Q: A phenylalanine on a strand marks this site on pyrrolidone-carboxylate peptidase from Aliivibrio fischeri, the target of a 71-residue minibinder.

Target: MKKILITGFEPFGNDKINPALEAVKLIAGRKLNGGEIVICQVPVVRYKSIETVKQAIEEQQPYAVITVGQASGRAAITPERIAINVDDFRIPDNEGIQVIDEPVVAGGPDAYFTTLPIKAMVSEIQAQGIPATVSNTAGTFVCNHLFYGIQHYLKDTNVRHGFVHIPLLPEQSVDGSQPTMKLEQIAEGLAIAAQAIIDNDSDIQQGAGTIC

Starting binder: SNLSIDEKLALYHAQGGKSEELPKQPFQMIAARLEEQLKDPNDPEAEDIRKVAKYLRKLVAKMEARERARQ

Structure prediction before any mutation:
Amino acid sequence: MKKILITGFEPFGNDKINPALEAVKLIAGRKLNGGEIVICQVPVVRYKSIETVKQAIEEQQPYAVITVGQASGRAAITPERIAINVDDFRIPDNEGIQVIDEPVVAGGPDAYFTTLPIKAMVSEIQAQGIPATVSNTAGTFVCNHLFYGIQHYLKDTNVRHGFVHIPLLPEQSVDGSQPTMKLEQIAEGLAIAAQAIIDNDSDIQQGAGTIC
Amino acid sequence: SNLSIDEKLALYHAQGGKSEELPKQPFQMIAARLEEQLKDPNDPEAEDIRKVAKYLRKLVAKMEARERARQ
Repeated sequence: MKKILITGFEPFGNDKINPALEAVKLIAGRKLNGGEIVICQVPVVRYKSIETVKQAIEEQQPYAVITVGQASGRAAITPERIAINVDDFRIPDNEGIQVIDEPVVAGGPDAYFTTLPIKAMVSEIQAQGIPATVSNTAGTFVCNHLFYGIQHYLKDTNVRHGFVHIPLLPEQSVDGSQPTMKLEQIAEGLAIAAQAIIDNDSDIQQGAGTIC
Repeated sequence: SNLSIDEKLALYHAQGGKSEELPKQPFQMIAARLEEQLKDPNDPEAEDIRKVAKYLRKLVAKMEARERARQ
């Protein structure tokens, strides 16, 4: 039985909800083929976000971790390819921290790549009619910060990890100016992604049969 | 070659490569993809994309400078 730990950020700033947290709540404890989903709420706070997820990893001993956050301006579920060693906060986090051009980890490598099978994840989500694509930037705010920090924490382990950005909910785009996705689709897409991780040890094992 | 960024990374790791010493090619490919996204001047993520693409180009330049210094 493989545990898939899926995290969701708390609401940011004055927001009433965060779609990541609401979506993971809908799938908490869901049984997968060969696994199960466990969840963790994460503060939108420099370093405390990383520490919270580290503690959940130590307690749950998961096979894989999916860290999840909202991204305004995106219409699809977007697994992230790369985390960079940069905090560059255009706005303060939930505890008022704002830093410019600081490393996430002093002395760490310049970047980490996801260890999730993100092409398989996207393919399986798309097969169910849910928009998904691979993203090449998680930005430089708390989402990238968490992504990088957990990649660094897990770098010498067999635990797989990556970050997934999700759209806003329709109720968060009151004037209709932002692309959105219904909560149930987001939650189902994340569950499909979790199953894809269980089914795929590595993208190399899958890539030779799907290159066209 | 026709391999994707992710396939190139997976081959590197399968050959015993370390994540701290990745080759420059995946970063070049990602930077180019981000720069292609910038062709939409009204992309709401344009500033984040520009920052990350610039960061990756600087990373590649550092890798090239180290390689030249070894010669």

How do they meet?

A: All structures and outcomes here are computed predictions, with no experimental measurements behind them. Binder Leu9, Leu22, Phe27 and Ile30 gather around that phenylalanine, Phe113, while helix 3 covers target Ile84. The target also presents charges, including Arg74, Arg81, Asp88, Arg90 and Asp110.

Q: Where does changing binder arginine 33 to glutamate leave the design?

A: Ahead of the start in predicted binding, so it becomes the running best. In helix 2, Arg33 puts a positive charge beside target Arg81. Glu33 instead forms a salt bridge with it and hydrogen-bonds to target Asn136. Relief of repulsion probably helps.

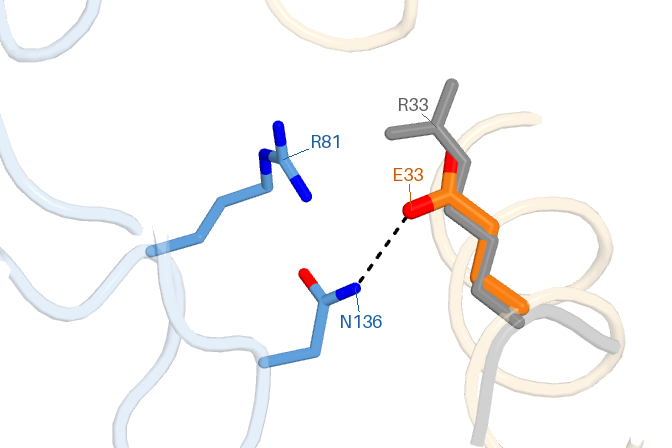
Arginine 33 to glutamate, with the old side chain gray, the new one orange, and target Arg81 and Asn136 blue. These views use one predicted model apiece and draw its polar contacts as dashes; a bond that most other predictions lack is treated as absent in the text.

Q: Do proline 23 to glutamate, proline 26 to leucine and tyrosine 55 to valine damage the interface?

A: No, predicted binding improves greatly, and all three carry forward. In helix 2, Glu23 and Leu26 rest against target Phe113, which the prolines at most graze. In helix 3, Val55 keeps target Ile84 but gives up tyrosine's contacts with Val86 and Asp110. Binder Tyr12 also reaches Phe113, and His13 hydrogen-bonds to the backbone of target Thr114. Replacing prolines may steady the helix and bury the aromatic ring better, but no single change can take the credit.

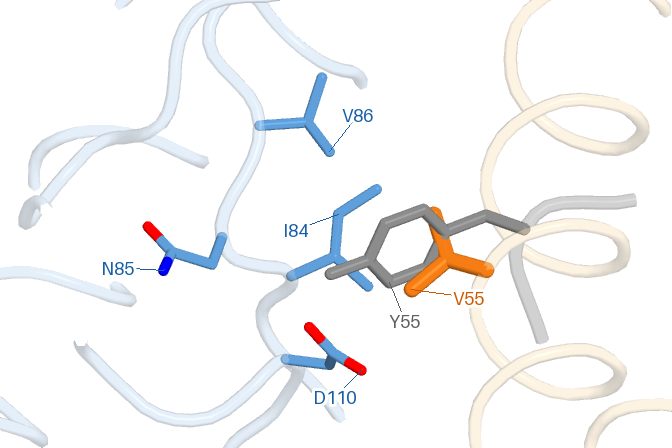
Tyrosine 55 to valine, with target Ile84, Val86 and Asp110.

Q: Is binding preserved, improved or reduced after glutamine 37 to glutamate?

A: Preserved in the prediction, so the running best stands. This helix 2 position goes from no lasting contact to merely brushing target Asn136.

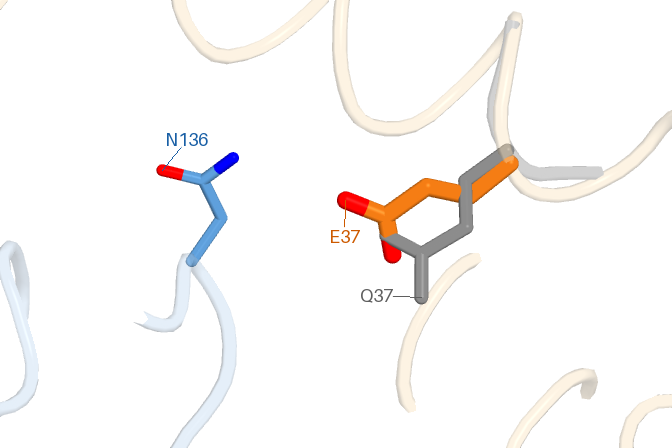
Glutamine 37 to glutamate, with target Asn136.

Q: Is binding tighter or looser with aspartate 6 to valine, leucine 59 to histidine and lysine 62 to asparagine?

A: Neither, as modelled, and none is kept. Salt bridges from binder position 6 to target Arg81 and from 62 to target Asp110 disappear. His59 adds a hydrogen bond to Asp110, which may partly compensate.

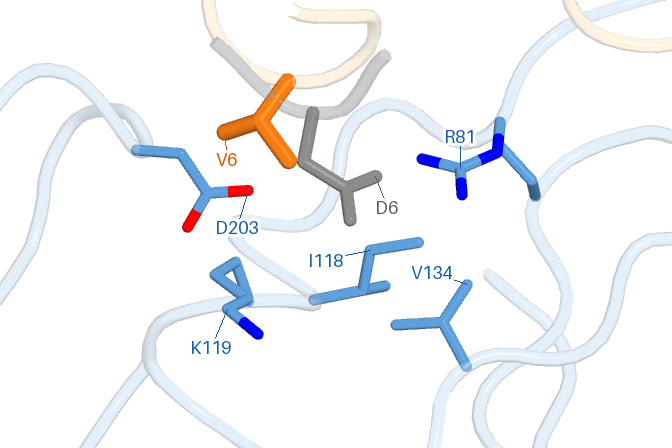
Aspartate 6 to valine, with target Arg81, Lys119 and Asp203.

Q: Does leucine 59 to alanine make a stronger binder?

A: Yes, slightly stronger by prediction, and it becomes the running best. Both helix 3 side chains touch target Asp110, so the contacts leave the gain unexplained. Less hydrophobic bulk may suit that charged neighbor.

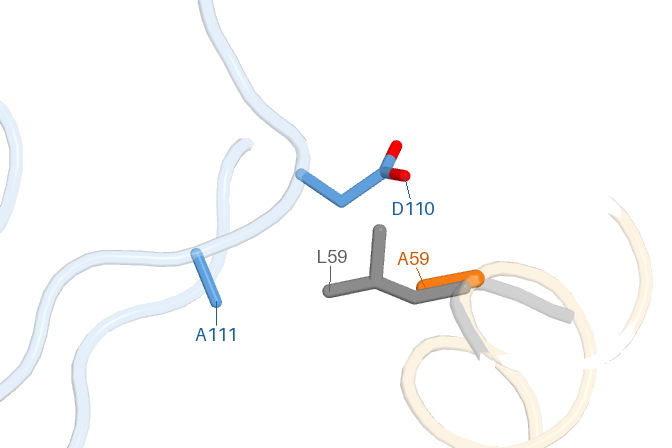
Leucine 59 to alanine, with target Asp110 and Ala111.

Q: Where does the variant with lysine 24 to arginine, phenylalanine 27 to asparagine and aspartate 43 to valine stand?

A: Level in predicted binding, and it is set aside. Binder positions 24 and 43 stay off the target. Phe27 nestles against target Ile82, Ala111 and Phe113, whereas Asn27 only skims that patch. New contacts elsewhere may offset the loss.

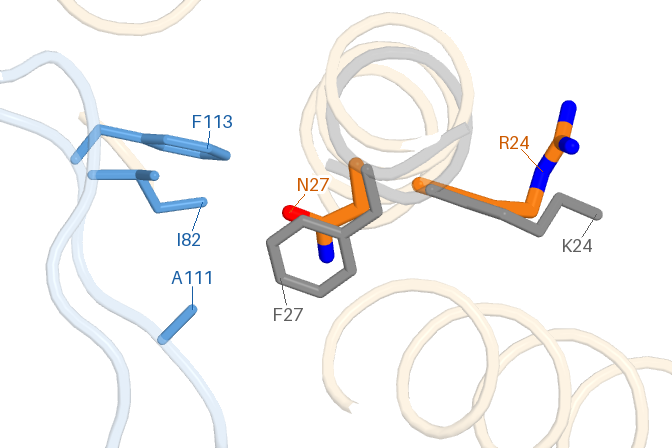
Phenylalanine 27 to asparagine and lysine 24 to arginine, with target Ile82, Ala111 and Phe113.

Q: Do isoleucine 30 to aspartate, leucine 34 to serine and glutamate 45 to tryptophan harm the interface?

A: No, binding is expected to hold, though none is kept. Asp30 trades broad hydrophobic contact for a salt bridge with target Arg81, and Ser34 scarcely reaches target Asn136. In the binder's loop, Trp45 lies against target Ala71 and Arg74, replacing a salt bridge to that arginine.

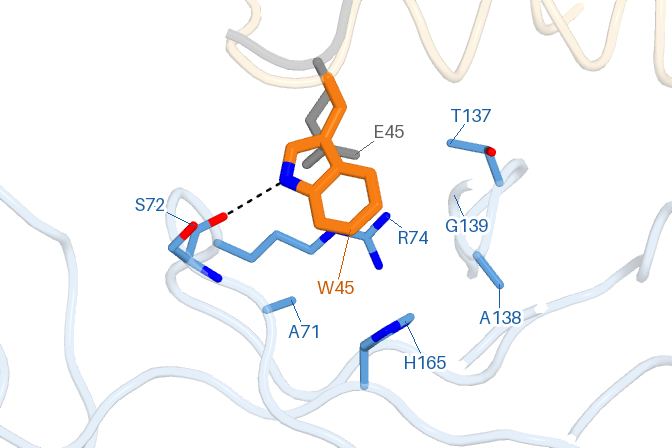
Glutamate 45 to tryptophan, with target Ala71, Ser72 and Arg74.

Q: What happens to binding after serine 4 to threonine?

A: It is predicted to be preserved, and serine stays. Neither loop residue holds a contact with the target.

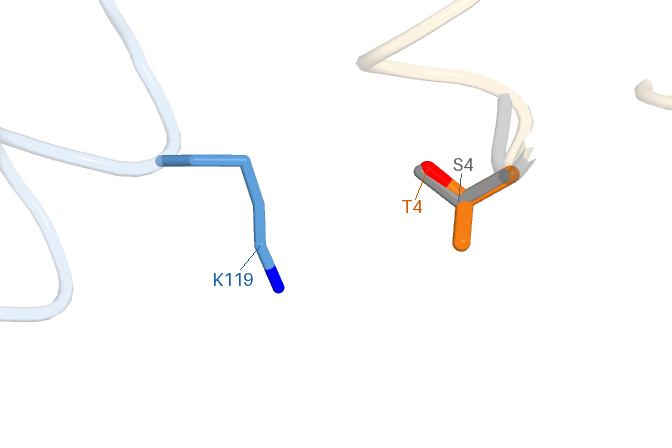
Serine 4 to threonine, with target Lys119.

Q: Is binding tighter or looser with tyrosine 12 to phenylalanine, histidine 13 to glutamine and aspartate 48 to glutamate?

A: Neither; computed affinity matches the running best, which stays. Each replacement does its predecessor's job. Phe12 meets target Phe113, Gln13 hydrogen-bonds to the backbone of target Thr114, and Glu48 pairs with target Arg90.

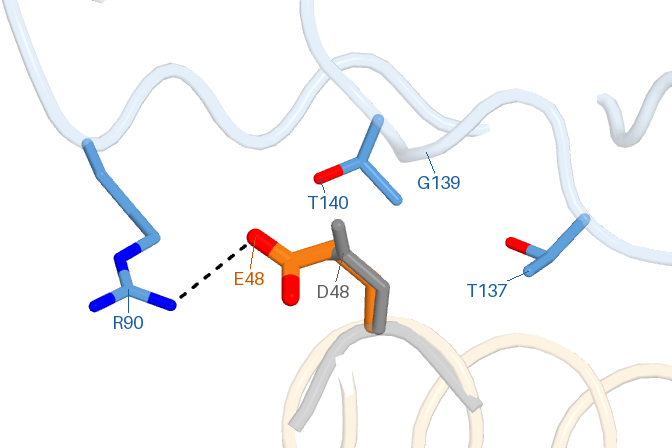
Aspartate 48 to glutamate, with target Arg90 and Gly139.

Q: Is the glutamate 45 to aspartate variant stronger?

A: No, it is predicted to be equivalent, and glutamate stays. Both acids form a salt bridge with target Arg74, so length seems to matter little.

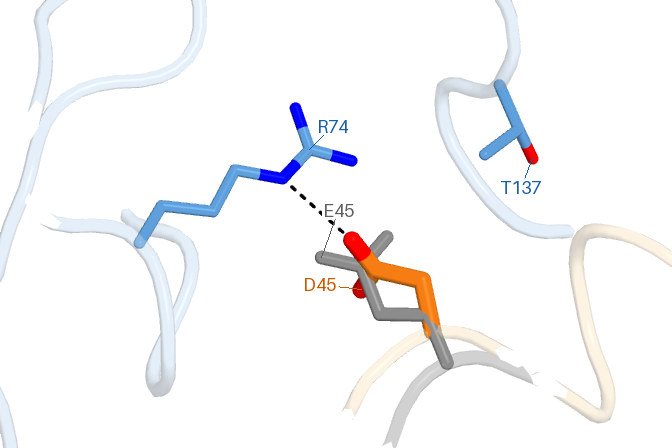
Glutamate 45 to aspartate, with target Arg74 and Thr137.

Q: Where does leucine 56 to isoleucine stand against the running best?

A: Level, as modelled, so leucine remains. Either hydrophobic side chain reaches target Ile82 from helix 3, despite the different branching.

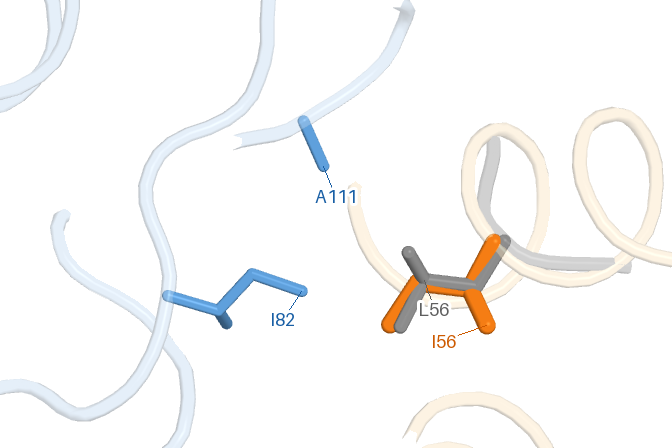
Leucine 56 to isoleucine, with target Ile82 and Ala111.

Q: Does tyrosine 12 to tryptophan damage the interface?

A: No, predicted binding holds, and tyrosine stays. Both rings lean on target Phe113 from helix 1, with no evident benefit from the larger one.

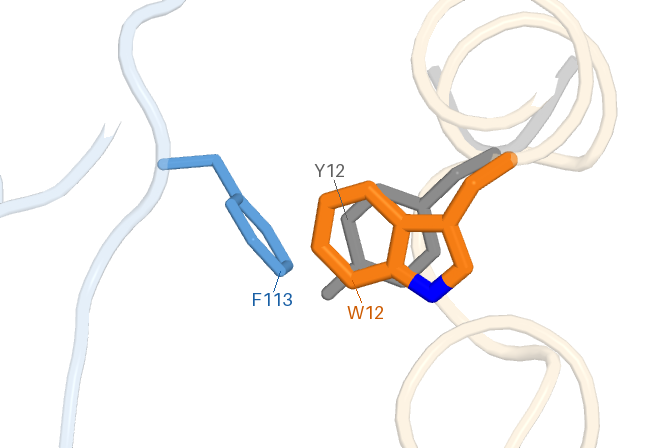
Tyrosine 12 to tryptophan, with target Phe113.

Q: Is binding preserved, improved or reduced after lysine 51 to tyrosine?

A: Preserved, by prediction, and lysine stays. From helix 3, Lys51 forms salt bridges with target Asp88 and Asp101. Tyr51 instead covers target Val86, Asp88 and Thr140 and hydrogen-bonds to Asp101, apparently an even trade.

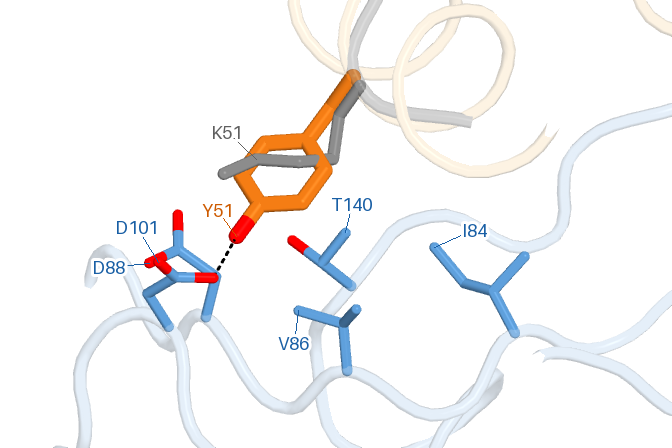
Lysine 51 to tyrosine, with target Val86, Asp88, Asp101 and Thr140.

Q: Does isoleucine 5 to glutamate tighten or loosen binding?

A: Neither, as computed, so isoleucine remains. Glu5 keeps helix 1's contact with target Arg81 and adds a salt bridge. That arginine already pairs with binder Asp6 and Glu33, so another acid may offer little.

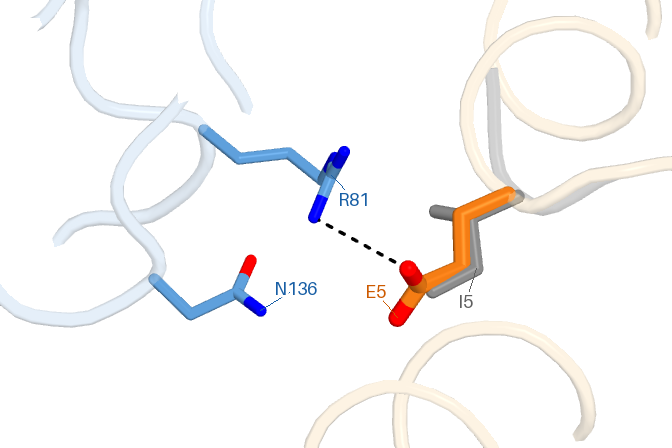
Isoleucine 5 to glutamate, with target Arg81 and Asn136.

Q: Do glutamine 15 to serine, aspartate 43 to histidine and valine 55 to tyrosine make a stronger binder?

A: No, predicted binding is equivalent, and none is kept. Binder positions 15 and 43 make no lasting contact. Tyr55 regains target Val86 and a hydrogen bond to the Asp110 backbone, without a net gain for the variant.

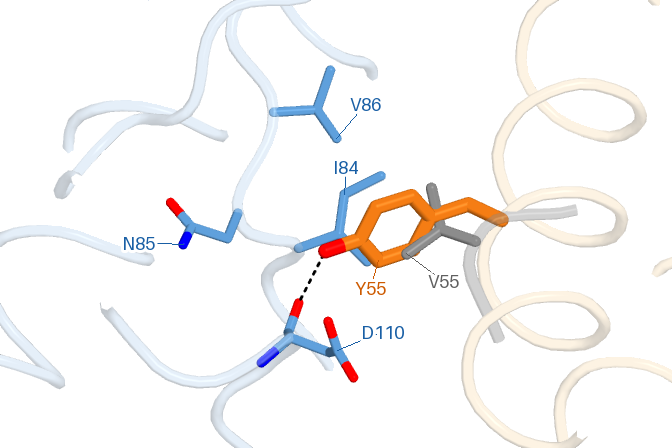
Valine 55 to tyrosine, with target Ile84, Val86 and Asp110.

Q: Where does valine 55 to tyrosine stand when combined with serine 19 to aspartate and alanine 65 to glutamate?

A: Level in the prediction, leaving the running best unchanged. Tyr55 recovers the same contacts, while binder positions 19 and 65 stay clear of the target. Both variants suggest that the earlier large gain owes more to replacing the prolines than to Val55.

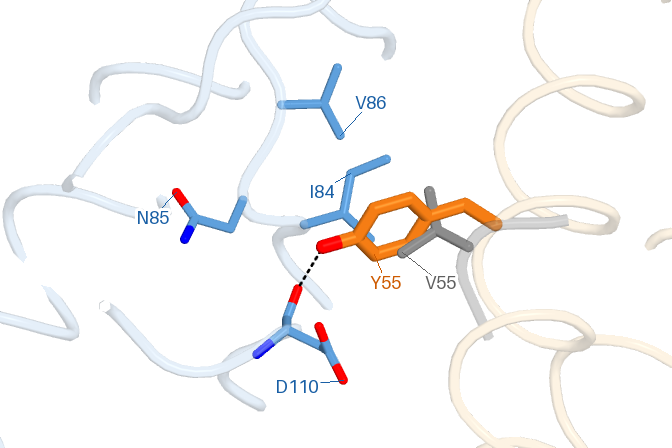
Valine 55 to tyrosine, with target Ile84, Asn85, Val86 and Asp110.

Q: Do leucine 26 to glycine, glutamate 33 to leucine and alanine 59 to tyrosine damage the interface?

A: Yes, predicted binding suffers slightly, and they are dropped. Gly26 nearly loses target Phe113, and Leu33 cannot make glutamate's polar bonds to target Arg81 and Asn136. Tyr59 adds bulk against target Pro109 and Asp110. Glycine may also loosen helix 2, but these effects cannot be separated.

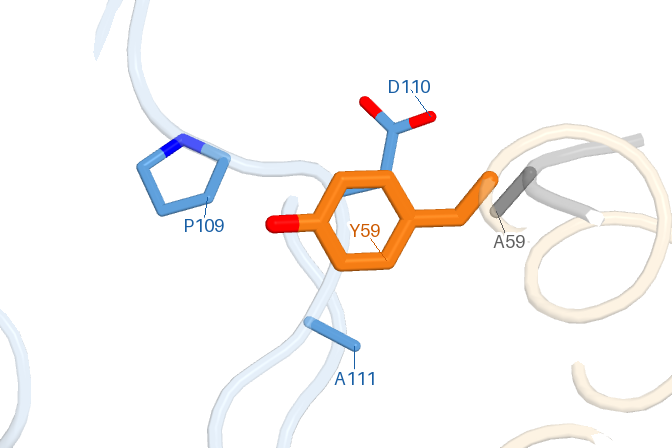
Alanine 59 to tyrosine, with target Pro109, Asp110 and Ala111.

Q: Is binding preserved, improved or reduced after glutamate 33 to tryptophan?

A: Preserved, as modelled, and glutamate stays. Trp33 rests on target Asn136 and gives up the salt bridge to Arg81. Removing the binder's original positive charge may therefore matter more than making that bridge.

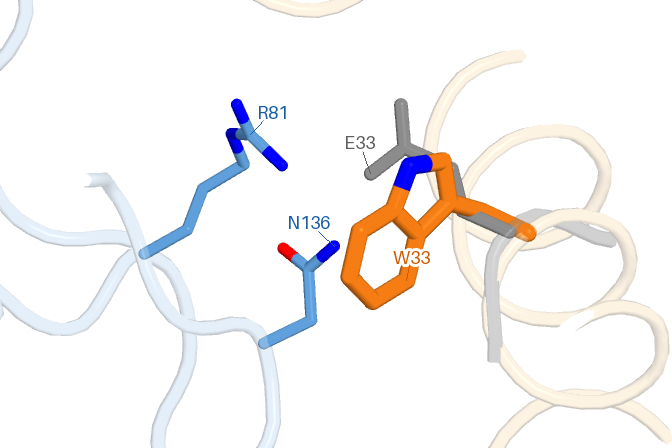
Glutamate 33 to tryptophan, with target Arg81 and Asn136.

Q: Is the valine 60 to isoleucine variant tighter or looser?

A: Neither; expected affinity is about the same, and valine stays. This helix 3 position has no steady hold on the target with either residue.

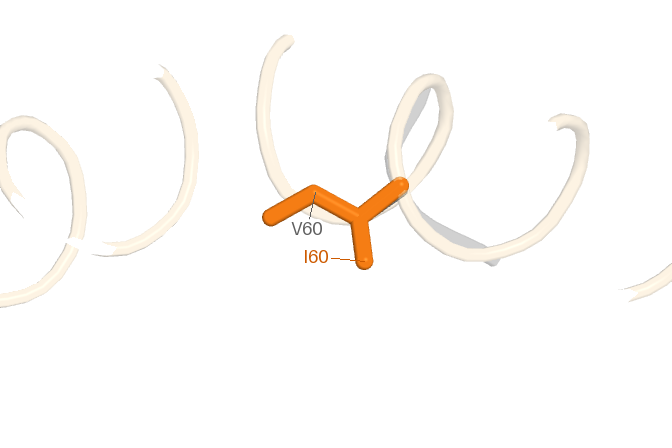
Valine 60 to isoleucine, with no target residue close enough to draw.

Q: Which design is best overall?

A: The one carrying proline 23 to glutamate, proline 26 to leucine, arginine 33 to glutamate, tyrosine 55 to valine and leucine 59 to alanine. Its predicted binding is far better than the start's, and its interface is modelled with confidence.

Final binder: SNLSIDEKLALYHAQGGKSEELEKQLFQMIAAELEEQLKDPNDPEAEDIRKVAKVLRKAVAKMEARERARQ

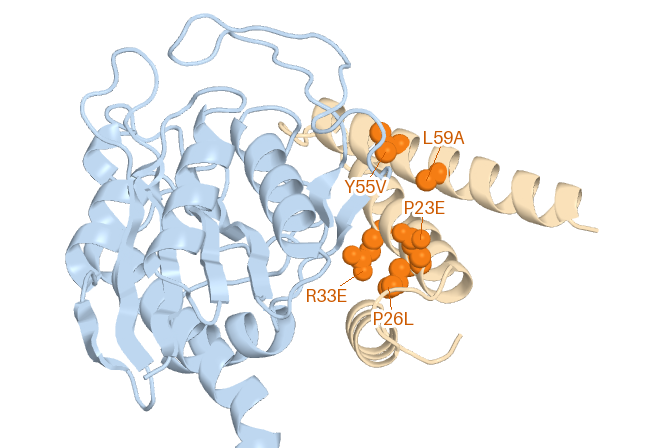
The final complex, with the target pale blue, the binder pale orange and side chains that differ from the start as orange spheres.

Q: What does this target want from a binder?

A: The predictions favor enclosing target Phe113 with mostly hydrophobic side chains, here binder Leu9, Tyr12, Leu26, Phe27 and Ile30, joined by Glu23. Binder Val52, Val55 and Leu56 extend that cover over target Ile82 and Ile84, while a polar residue at binder position 13 hydrogen-bonds to the target backbone.

Around that patch, the favored design matches charges. Acids at binder positions 6 and 33 face target Arg81, those at 45 and 48 face Arg74 and Arg90, and lysines at 51 and 62 face target aspartates. Aromatic residues can stand in at 33 or 51, and alanine has a slight edge over leucine at 59.

The predictions argue against a positive charge at binder position 33 and probably against the proline pair at 23 and 26. More mildly, they disfavor combining glycine at 26, leucine at 33 and tyrosine at 59.